The target is a nucleoid-associated protein from Micromonosporaceae.

Target sequence: MSEPQQPTVEDLVAAGKAFEQQMRTAQAQLGNALVTGRSADGTVVVLASGLGQVKAVQVNPVVFDNRDAAALQDAIMQSIRAAGANAAALAREKMGPIEINLH

Starting nanobody binder, numbered sequentially along its chain: QVQLQESGGGLVQPGGSLRLSCAASGDTFSINLMGWYRQAPGHQRELVAVKDEGDLTIYTESVKGRFTISRDNARKMVYLQMNSLKPEDTAVYYCNAYVPFPGSPETQLPGYWGQGTQVTVSS

The two are predicted to dock like this:
Amino acid sequence: MSEPQQPTVEDLVAAGKAFEQQMRTAQAQLGNALVTGRSADGTVVVLASGLGQVKAVQVNPVVFDNRDAAALQDAIMQSIRAAGANAAALAREKMGPIEINLH
Amino acid sequence: QVQLQESGGGLVQPGGSLRLSCAASGDTFSINLMGWYRQAPGHQRELVAVKDEGDLTIYTESVKGRFTISRDNARKMVYLQMNSLKPEDTAVYYCNAYVPFPGSPETQLPGYWGQGTQVTVSS
């Protein structure tokens, strides 16, 4: 007759540490991923990590030809929102399946 | 499948210089963004520098002005010139190649890693 497989306290502690390590690994992977967000006119590009940290902003000098601050402001907002959306989409892809797989 | 091979690590005194090299081989068609990460004992792996095949260059703040990333796009080589080295630069340095996320070229994943090259800066 085999003994029932019940977790010990050590088993539960080990499972919790493994989960913490998996979460740290997933966050590191997201932090190392890079996403871009482009304005609709393509003049502004924001580069961010998968965790949403902005790493760089590039602006095409042609935006200064018209001296149109409102158009530049719109392009900046669009690029930030696009980078954030792409980071959020990647986070859902990486964090969601990892949490499910721990069951 | 892409393979990355680092070289150029070693032991130097503070203030010294090293140049790291990384060669990408295999199916490198989709590789555009390459860079360097480092990991010191007890720390998480951190970005040092990243460069695309054009003008995009990113440095972590602690190395700006001291490190220079460059590339040979035809040979899929990336280099890291490290000047004014400090003891806190001691780490294993990893070459990395990003791959585009399928269906979303705006997302670059750190798809391939080298095995690392040790850089030690000590007096």
């Amino acid at each position: 007759m085999s003994e029932p497989q019940q977790p010990t306290v050590e088993d539960l502690v080990a499972a919790g540490k493994a989960f913490e390590q998996q979460m740290r690994t997933a966050q590191a992977q997201l932090g190392n991923a890079l996403v871009t967000g482009r304005s609709a006119d393509g003049t502004v590009v924001v580069l961010a990590s998968g965790l949403g940290q902005v790493k760089a902003v590039q602006v095409n000098p042609v935006v200064f030809d018209n001296r149109d601050a409102a158009a530049l402001q719109d392009a900046i907002m669009q690029s930030i929102r696009a980078a954030g959306a792409n980071a959020a989409a990647l986070a859902r892809e990486k964090m969601g399946p990892i949490e499910i797989n721990l069951h | 499948q892409v393979q990355l091979q680092e070289s150029g690590g070693g032991l130097v005194q503070p203030g010294g210089s090293l140049r790291l090299s990384c060669a990408a081989s295999g199916d490198t068609f989709s590789i555009n963004l390459m860079g360097w990460y480092r990991q010191a004992p007890g720390h998480q792996r951190e970005l040092v520098a990243v460069k695309d095949e054009g003008d995009l260059t990113i440095y972590t703040e602690s190395v700006k002005g001291r490190f220079t990333i460059s590339r040979d796009n035809a040979r899929k080589m990336v280099y890291l010139q490290m000047n004014s080295l400090k003891p806190e630069d001691t780490a294993v340095y990893y070459c990395n190649a990003y791959v585009p996320f399928p269906g979303s070229p705006e997302t670059q994943l750190p798809g391939y890693w080298g095995q690392g090259t040790q850089v030690t800066v000590s007096s």

All structures and effects on binding described here are computed, not measured, and reflect how a structure prediction model judges the interface.

## Mutant 1: Q108L

What happens when Q108L puts a leucine in the binder's CDR3?

Result: The mutant ranks level with the starting design, which remains the baseline. Gln108 and Leu108 both hydrogen-bond to target Leu34 backbone to backbone, an interaction that does not use the side chain.

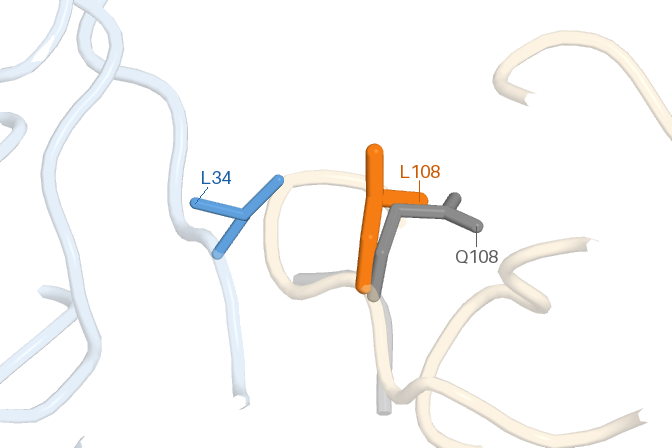
Q108L beside target Leu34, with the old side chain in gray, the new one in orange and the target in blue. Each close-up shows one of several predicted models, with close polar atoms joined by dashes; the text counts only contacts that most of the models share.

## Mutant 2: L56T

How does the smaller, more polar side chain of L56T fare in CDR2?

Result: It makes no appreciable difference, and the baseline keeps Leu56. Threonine rests against target Leu47 as leucine does, so a smaller residue seems sufficient for this contact.

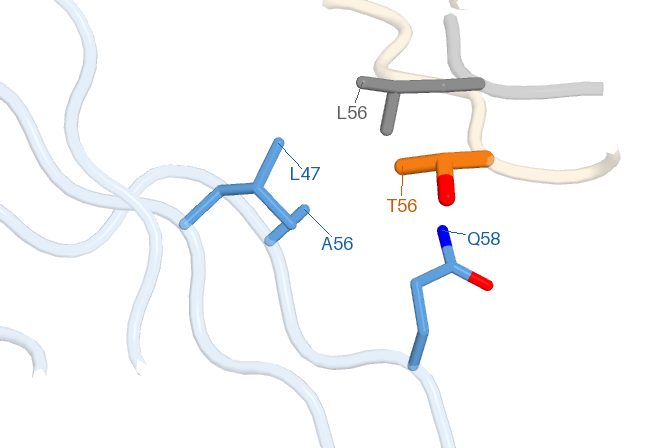
L56T with target Leu47, Ala56 and Gln58.

## Mutant 3: E106L

What if E106L replaces an acidic CDR3 residue with a hydrophobic one?

Result: This is expected to hurt and is dropped. Binder Glu106 pairs its backbone with that of target Thr36, makes a further hydrogen bond to that residue and forms a salt bridge with target Arg38. Leucine has no charge to offer, but the mutant's placement is too uncertain to describe its contacts.

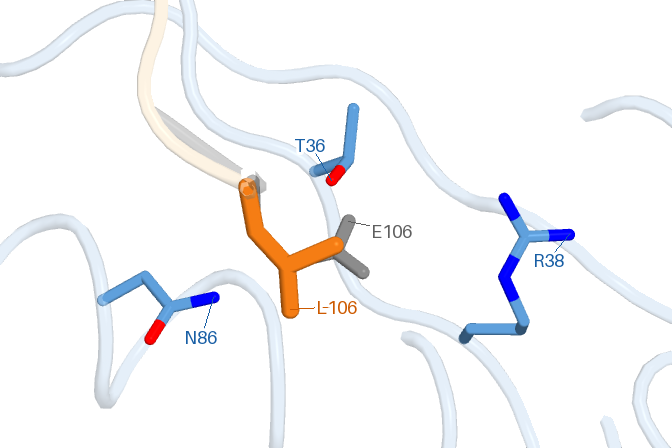
E106L with target Thr36, Arg38 and Asn86.

## Mutant 4: E106M

How does a flexible methionine, E106M, do at the same site?

Result: It scores below the baseline, so Glu106 stays. Again the complex cannot be modelled reliably. Methionine has roughly glutamate's reach, which suggests that length cannot replace the carboxylate facing target Thr36 and Arg38.

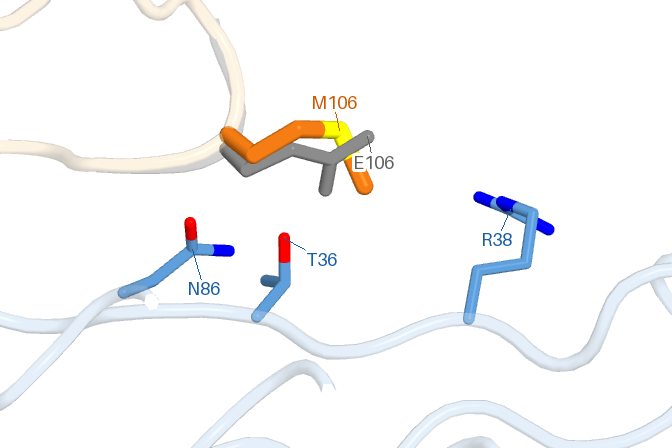
E106M with target Thr36, Arg38 and Asn86.

## Mutant 5: L33F

What does an aromatic ring in CDR1, from L33F, do?

Result: The mutant ranks higher and becomes the baseline. Binder Leu33 only grazes target Leu34, whereas Phe33 sits against it, and binder Leu56 gains contact with target Val45. The larger ring probably reaches hydrophobic surface that leucine leaves uncovered.

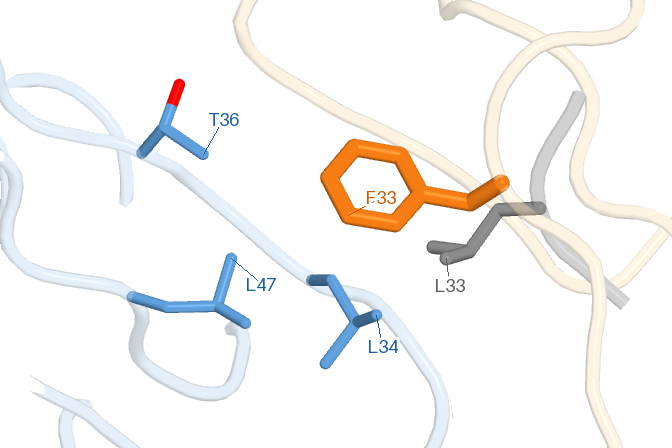
L33F with target Leu34, Thr36 and Leu47.

## Mutant 6: E106D

What if E106D shortens the CDR3 side chain while keeping its charge?

Result: The ranking is essentially unchanged, and Glu106 is retained. Asp106 preserves the hydrogen bonding with target Thr36 but loses the salt bridge to target Arg38. That bridge therefore appears dispensable, at least while the residue stays acidic.

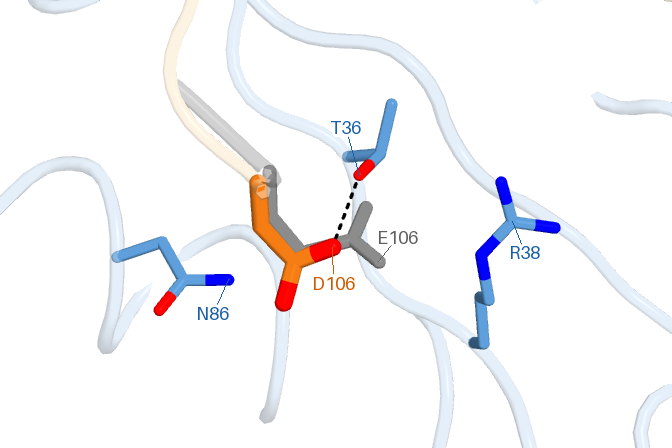
E106D with target Thr36, Arg38 and Asn86.

## Mutant 7: D55S

Does removing a CDR2 charge with D55S matter?

Result: The mutant scores about even with the baseline and is not adopted. A backbone hydrogen bond between binder Asp55 and target Gln58 gives way to a hydrogen bond from Ser55 to the same partner, apparently a fair exchange.

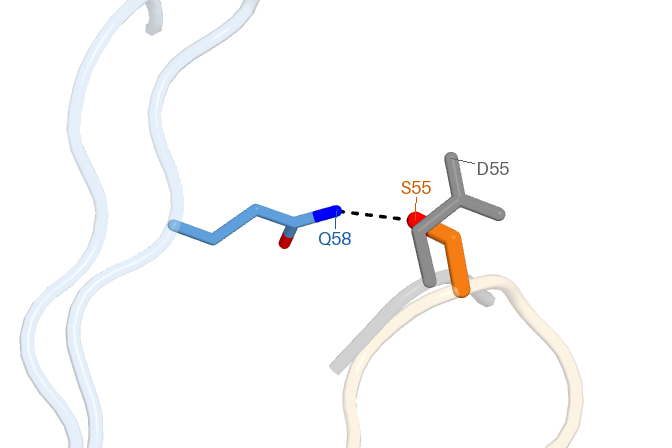
D55S with target Gln58.

## Mutant 8: E106L

How does E106L fare now that the binder carries Phe33?

Result: It ranks lower, and the baseline stands. Leu106 still hydrogen-bonds to target Thr36 through the backbone, but the salt bridge with target Arg38 is gone. Since aspartate is tolerated without that bridge, the likelier cost is replacing an acidic group with a greasy one in polar surroundings.

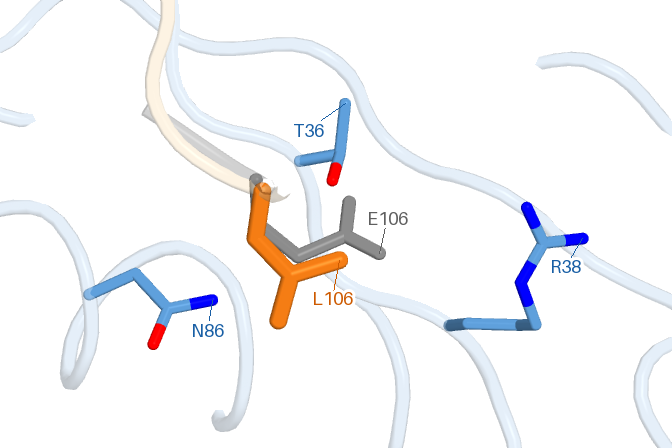
E106L in the Phe33 binder, with target Thr36, Arg38 and Asn86.

## Mutant 9: F101R

What comes of trading a CDR3 ring for a positive charge with F101R?

Result: No real change in binding is predicted, so Phe101 stays. Its contacts with target Leu90 and Glu93 are replaced by a salt bridge from Arg101 to Glu93. Meanwhile binder Glu106 touches target Asn86 but loses a hydrogen bond to Thr36 and its bridge to Arg38. The gains and losses may cancel.

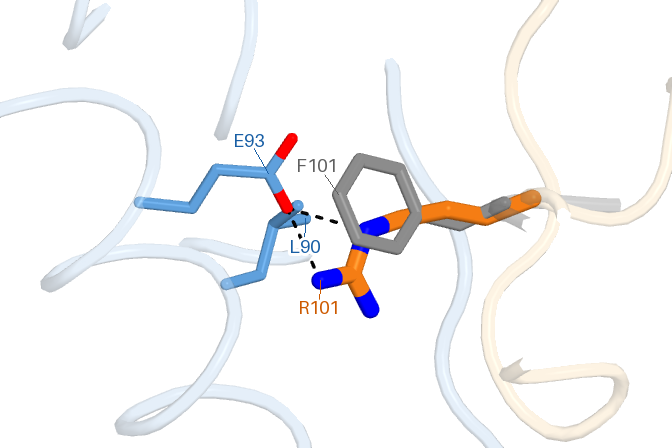
F101R with target Leu90 and Glu93.

## Mutant 10: T107Y

What is the effect of enlarging a CDR3 residue with T107Y?

Result: The mutant scores below the baseline and is set aside. Tyr107 keeps threonine's contacts with target Val35 and Leu90 and adds Asn86. However, binder Phe101 leaves target Leu90, and binder Glu106 loses a hydrogen bond to target Thr36 and its bridge to Arg38. The ring may displace its neighbours in the loop.

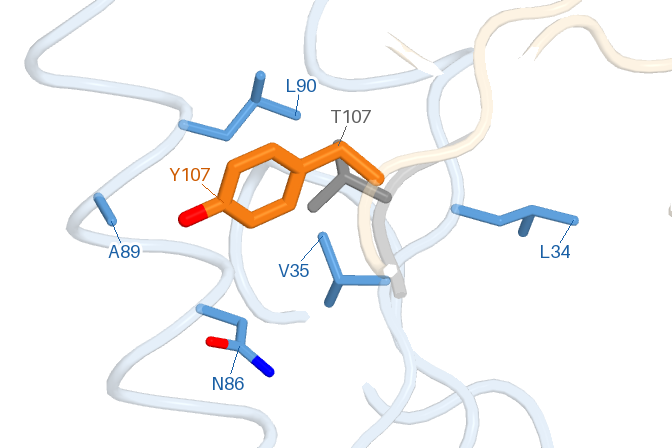
T107Y with target Leu34, Val35, Asn86, Ala89 and Leu90.

## Mutant 11: E106P

How does CDR3 respond to a rigid proline, E106P?

Result: The mutation is expected to hurt and is not kept. Pro106 retains a backbone hydrogen bond with target Thr36, but glutamate's further bond to it and the bridge to target Arg38 disappear. Backbone pairing alone seems unable to match an acidic residue.

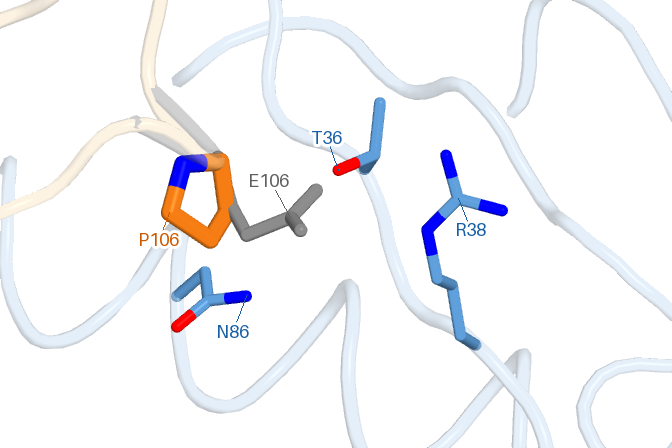
E106P with target Thr36, Arg38 and Asn86.

## Mutant 12: Y98R

What happens when Y98R places arginine early in CDR3?

Result: It ranks alongside the baseline, which keeps Tyr98. Both side chains lie against target Leu34, and arginine adds a hydrogen bond to the backbone of target Asn32. That extra bond brings no evident net benefit.

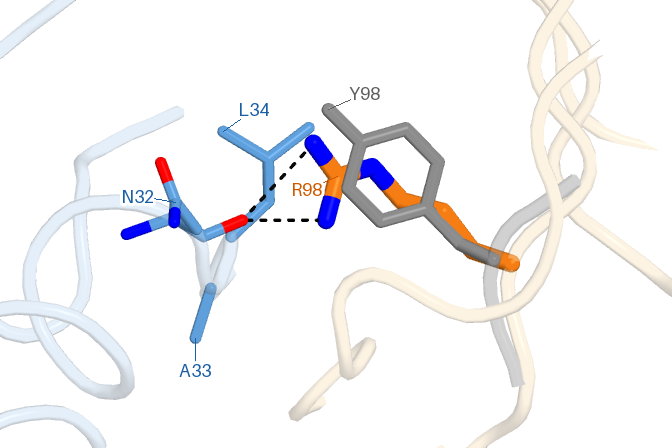
Y98R with target Asn32, Ala33 and Leu34.

## Mutant 13: E106R

What does reversing a CDR3 charge with E106R do?

Result: This mutant ranks lower, leaving Glu106 in place. Backbone pairing with target Thr36 survives, but Arg106 brings a positive charge close to target Arg38, where glutamate forms a salt bridge. Repulsion plausibly adds to the cost of losing the acid.

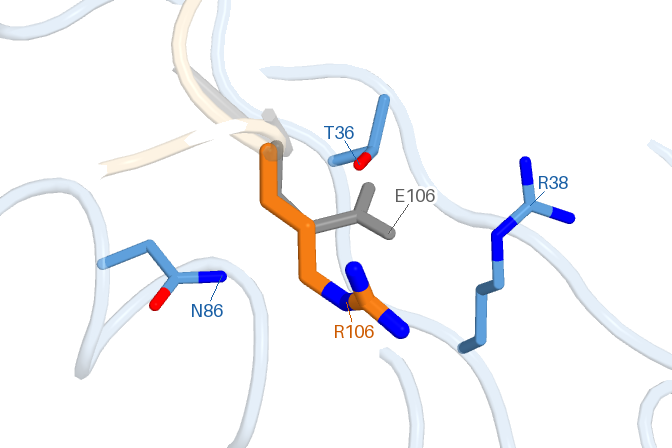
E106R with target Thr36, Arg38 and Asn86.

## Mutant 14: V50Y

How does a larger side chain in CDR2, V50Y, turn out?

Result: It scores below the baseline and is discarded. Binder Val50 brushes target Leu34, while Tyr50 finds no consistent partner, and the hydrogen bond between binder Asp55 and target Gln58 is lost. The added bulk may shift CDR2 without gaining anything in return.

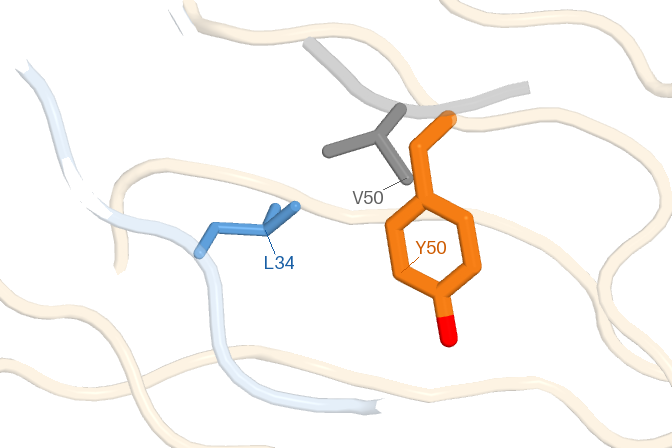
V50Y with target Leu34.

## Mutant 15: I58F

What if I58F swaps a branched CDR2 side chain for a ring?

Result: The change is expected to help and joins the baseline. Ile58 touches target Leu34, Leu47, Lys55 and Ala56, whereas Phe58 leans only on Lys55. Binder Val50 now meets target Leu34, and binder Glu106 settles against target Thr36 and Arg38. Binder Asp55 and Leu56 lose their links to target Gln58, and Leu56 also leaves target Val45. The benefit may come from a wider reseating, as the ring's own contacts do not explain it.

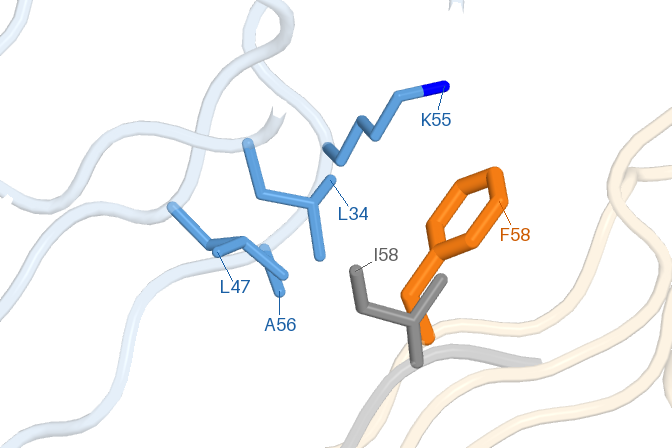
I58F with target Leu34, Leu47, Lys55 and Ala56.

## Mutant 16: L56F

What follows when L56F introduces a ring nearby in CDR2?

Result: The mutant ranks far lower, so Leu56 stays. Phe56 contacts target Val45 and Gln58 instead of Leu47, and binder Phe33 comes away from target Leu34 and Thr36. Given that the smaller threonine is tolerated here, the ring probably forces a less favorable pose.

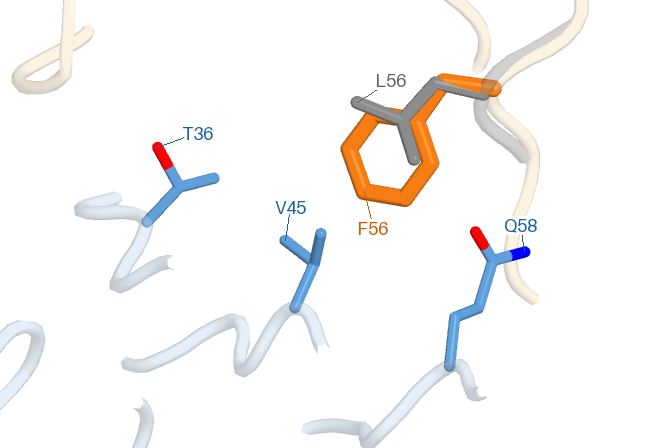
L56F with target Thr36, Val45 and Gln58, the old binder overlaid on the new pose.

## Mutant 17: F58R

How does a positive charge in CDR2, from F58R, compare?

Result: It scores far below the baseline, which keeps Phe58. Arg58 still lies along target Lys55 and adds a hydrogen bond to its backbone, while binder Leu109 gains contact with target Ala33. These contacts do not account for the drop, though a positive charge beside lysine may be costly.

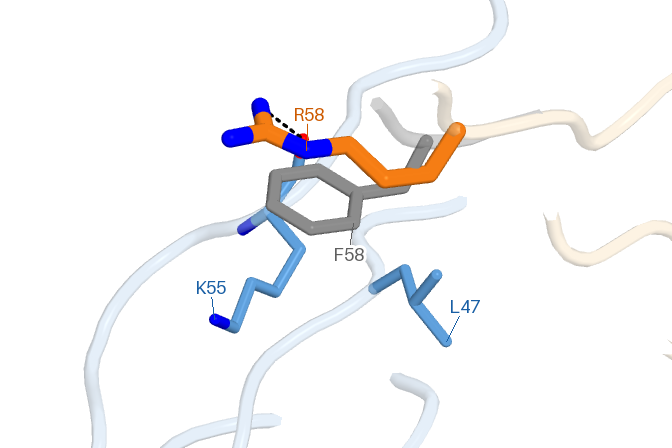
F58R with target Leu47 and Lys55.

## Mutant 18: Q108F

What does Q108F, an aromatic substitution in CDR3, bring?

Result: The mutant scores above the baseline and replaces it. Phe108 keeps glutamine's backbone hydrogen bond with target Leu34 and also presses against that residue. Binder Leu56 regains target Gln58, although binder Glu106 loses a backbone hydrogen bond to target Thr36. The ring seems to supply hydrophobic contact that neither glutamine nor the earlier leucine provides.

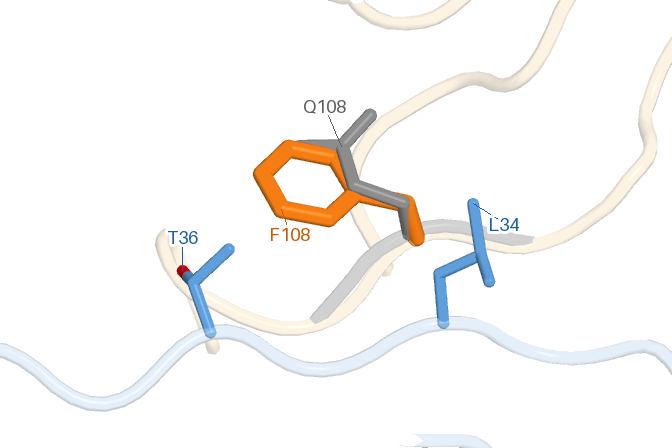
Q108F with target Leu34 and Thr36.

## Mutant 19: Y98R

How does Y98R fare with binder Phe58 and Phe108 present?

Result: Here it is expected to hurt, and Tyr98 is kept. Arg98 again touches target Leu34 and bonds to the backbone of target Asn32. But binder Phe33 and Phe108 both lose Leu34, and binder Leu56 loses target Gln58. A previously neutral mutation now appears to disrupt the aromatic cluster.

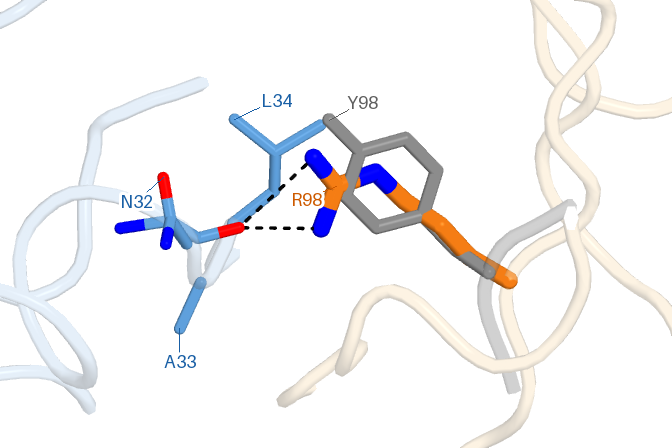
Y98R in the Phe108 binder, with target Asn32, Ala33 and Leu34.

## Which design ranks highest?

The binder carrying L33F+I58F+Q108F ranks far above the start, and its interface is predicted with confidence.

Final sequence: QVQLQESGGGLVQPGGSLRLSCAASGDTFSINFMGWYRQAPGHQRELVAVKDEGDLTFYTESVKGRFTISRDNARKMVYLQMNSLKPEDTAVYYCNAYVPFPGSPETFLPGYWGQGTQVTVSS

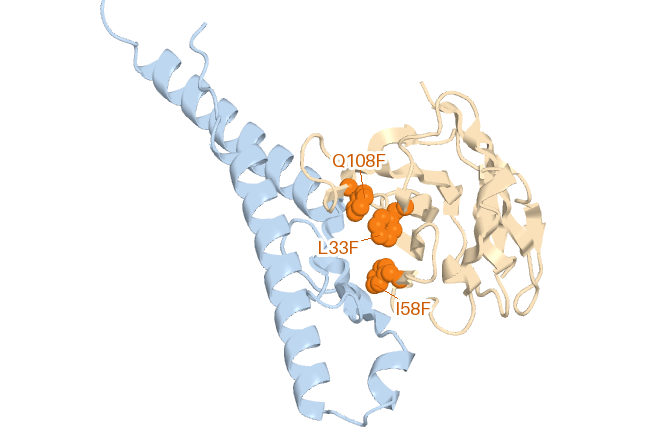
The final complex, with the target in pale blue, the binder in pale orange and the L33F+I58F+Q108F side chains as orange spheres.

## What does this target want from a binder?

The predictions favor hydrophobic cover for the target's strand residue Leu34, supplied by binder Phe33, Tyr98, Phe108 and the small Val50. In CDR2 they favor Phe58 against target Lys55 and a modest side chain at binder position 56 against target Leu47.

In CDR3, binder positions 106 and 108 pair their backbones with target Thr36 and Leu34. Position 106 does best with glutamate or aspartate near target Arg38, and the compact binder Thr107 suits target Val35 and Leu90.

The predictions disfavor nonpolar or positive residues at binder position 106, bulky rings at 50, 56 and 107, and arginine at 58, or at 98 once the aromatic cluster is in place.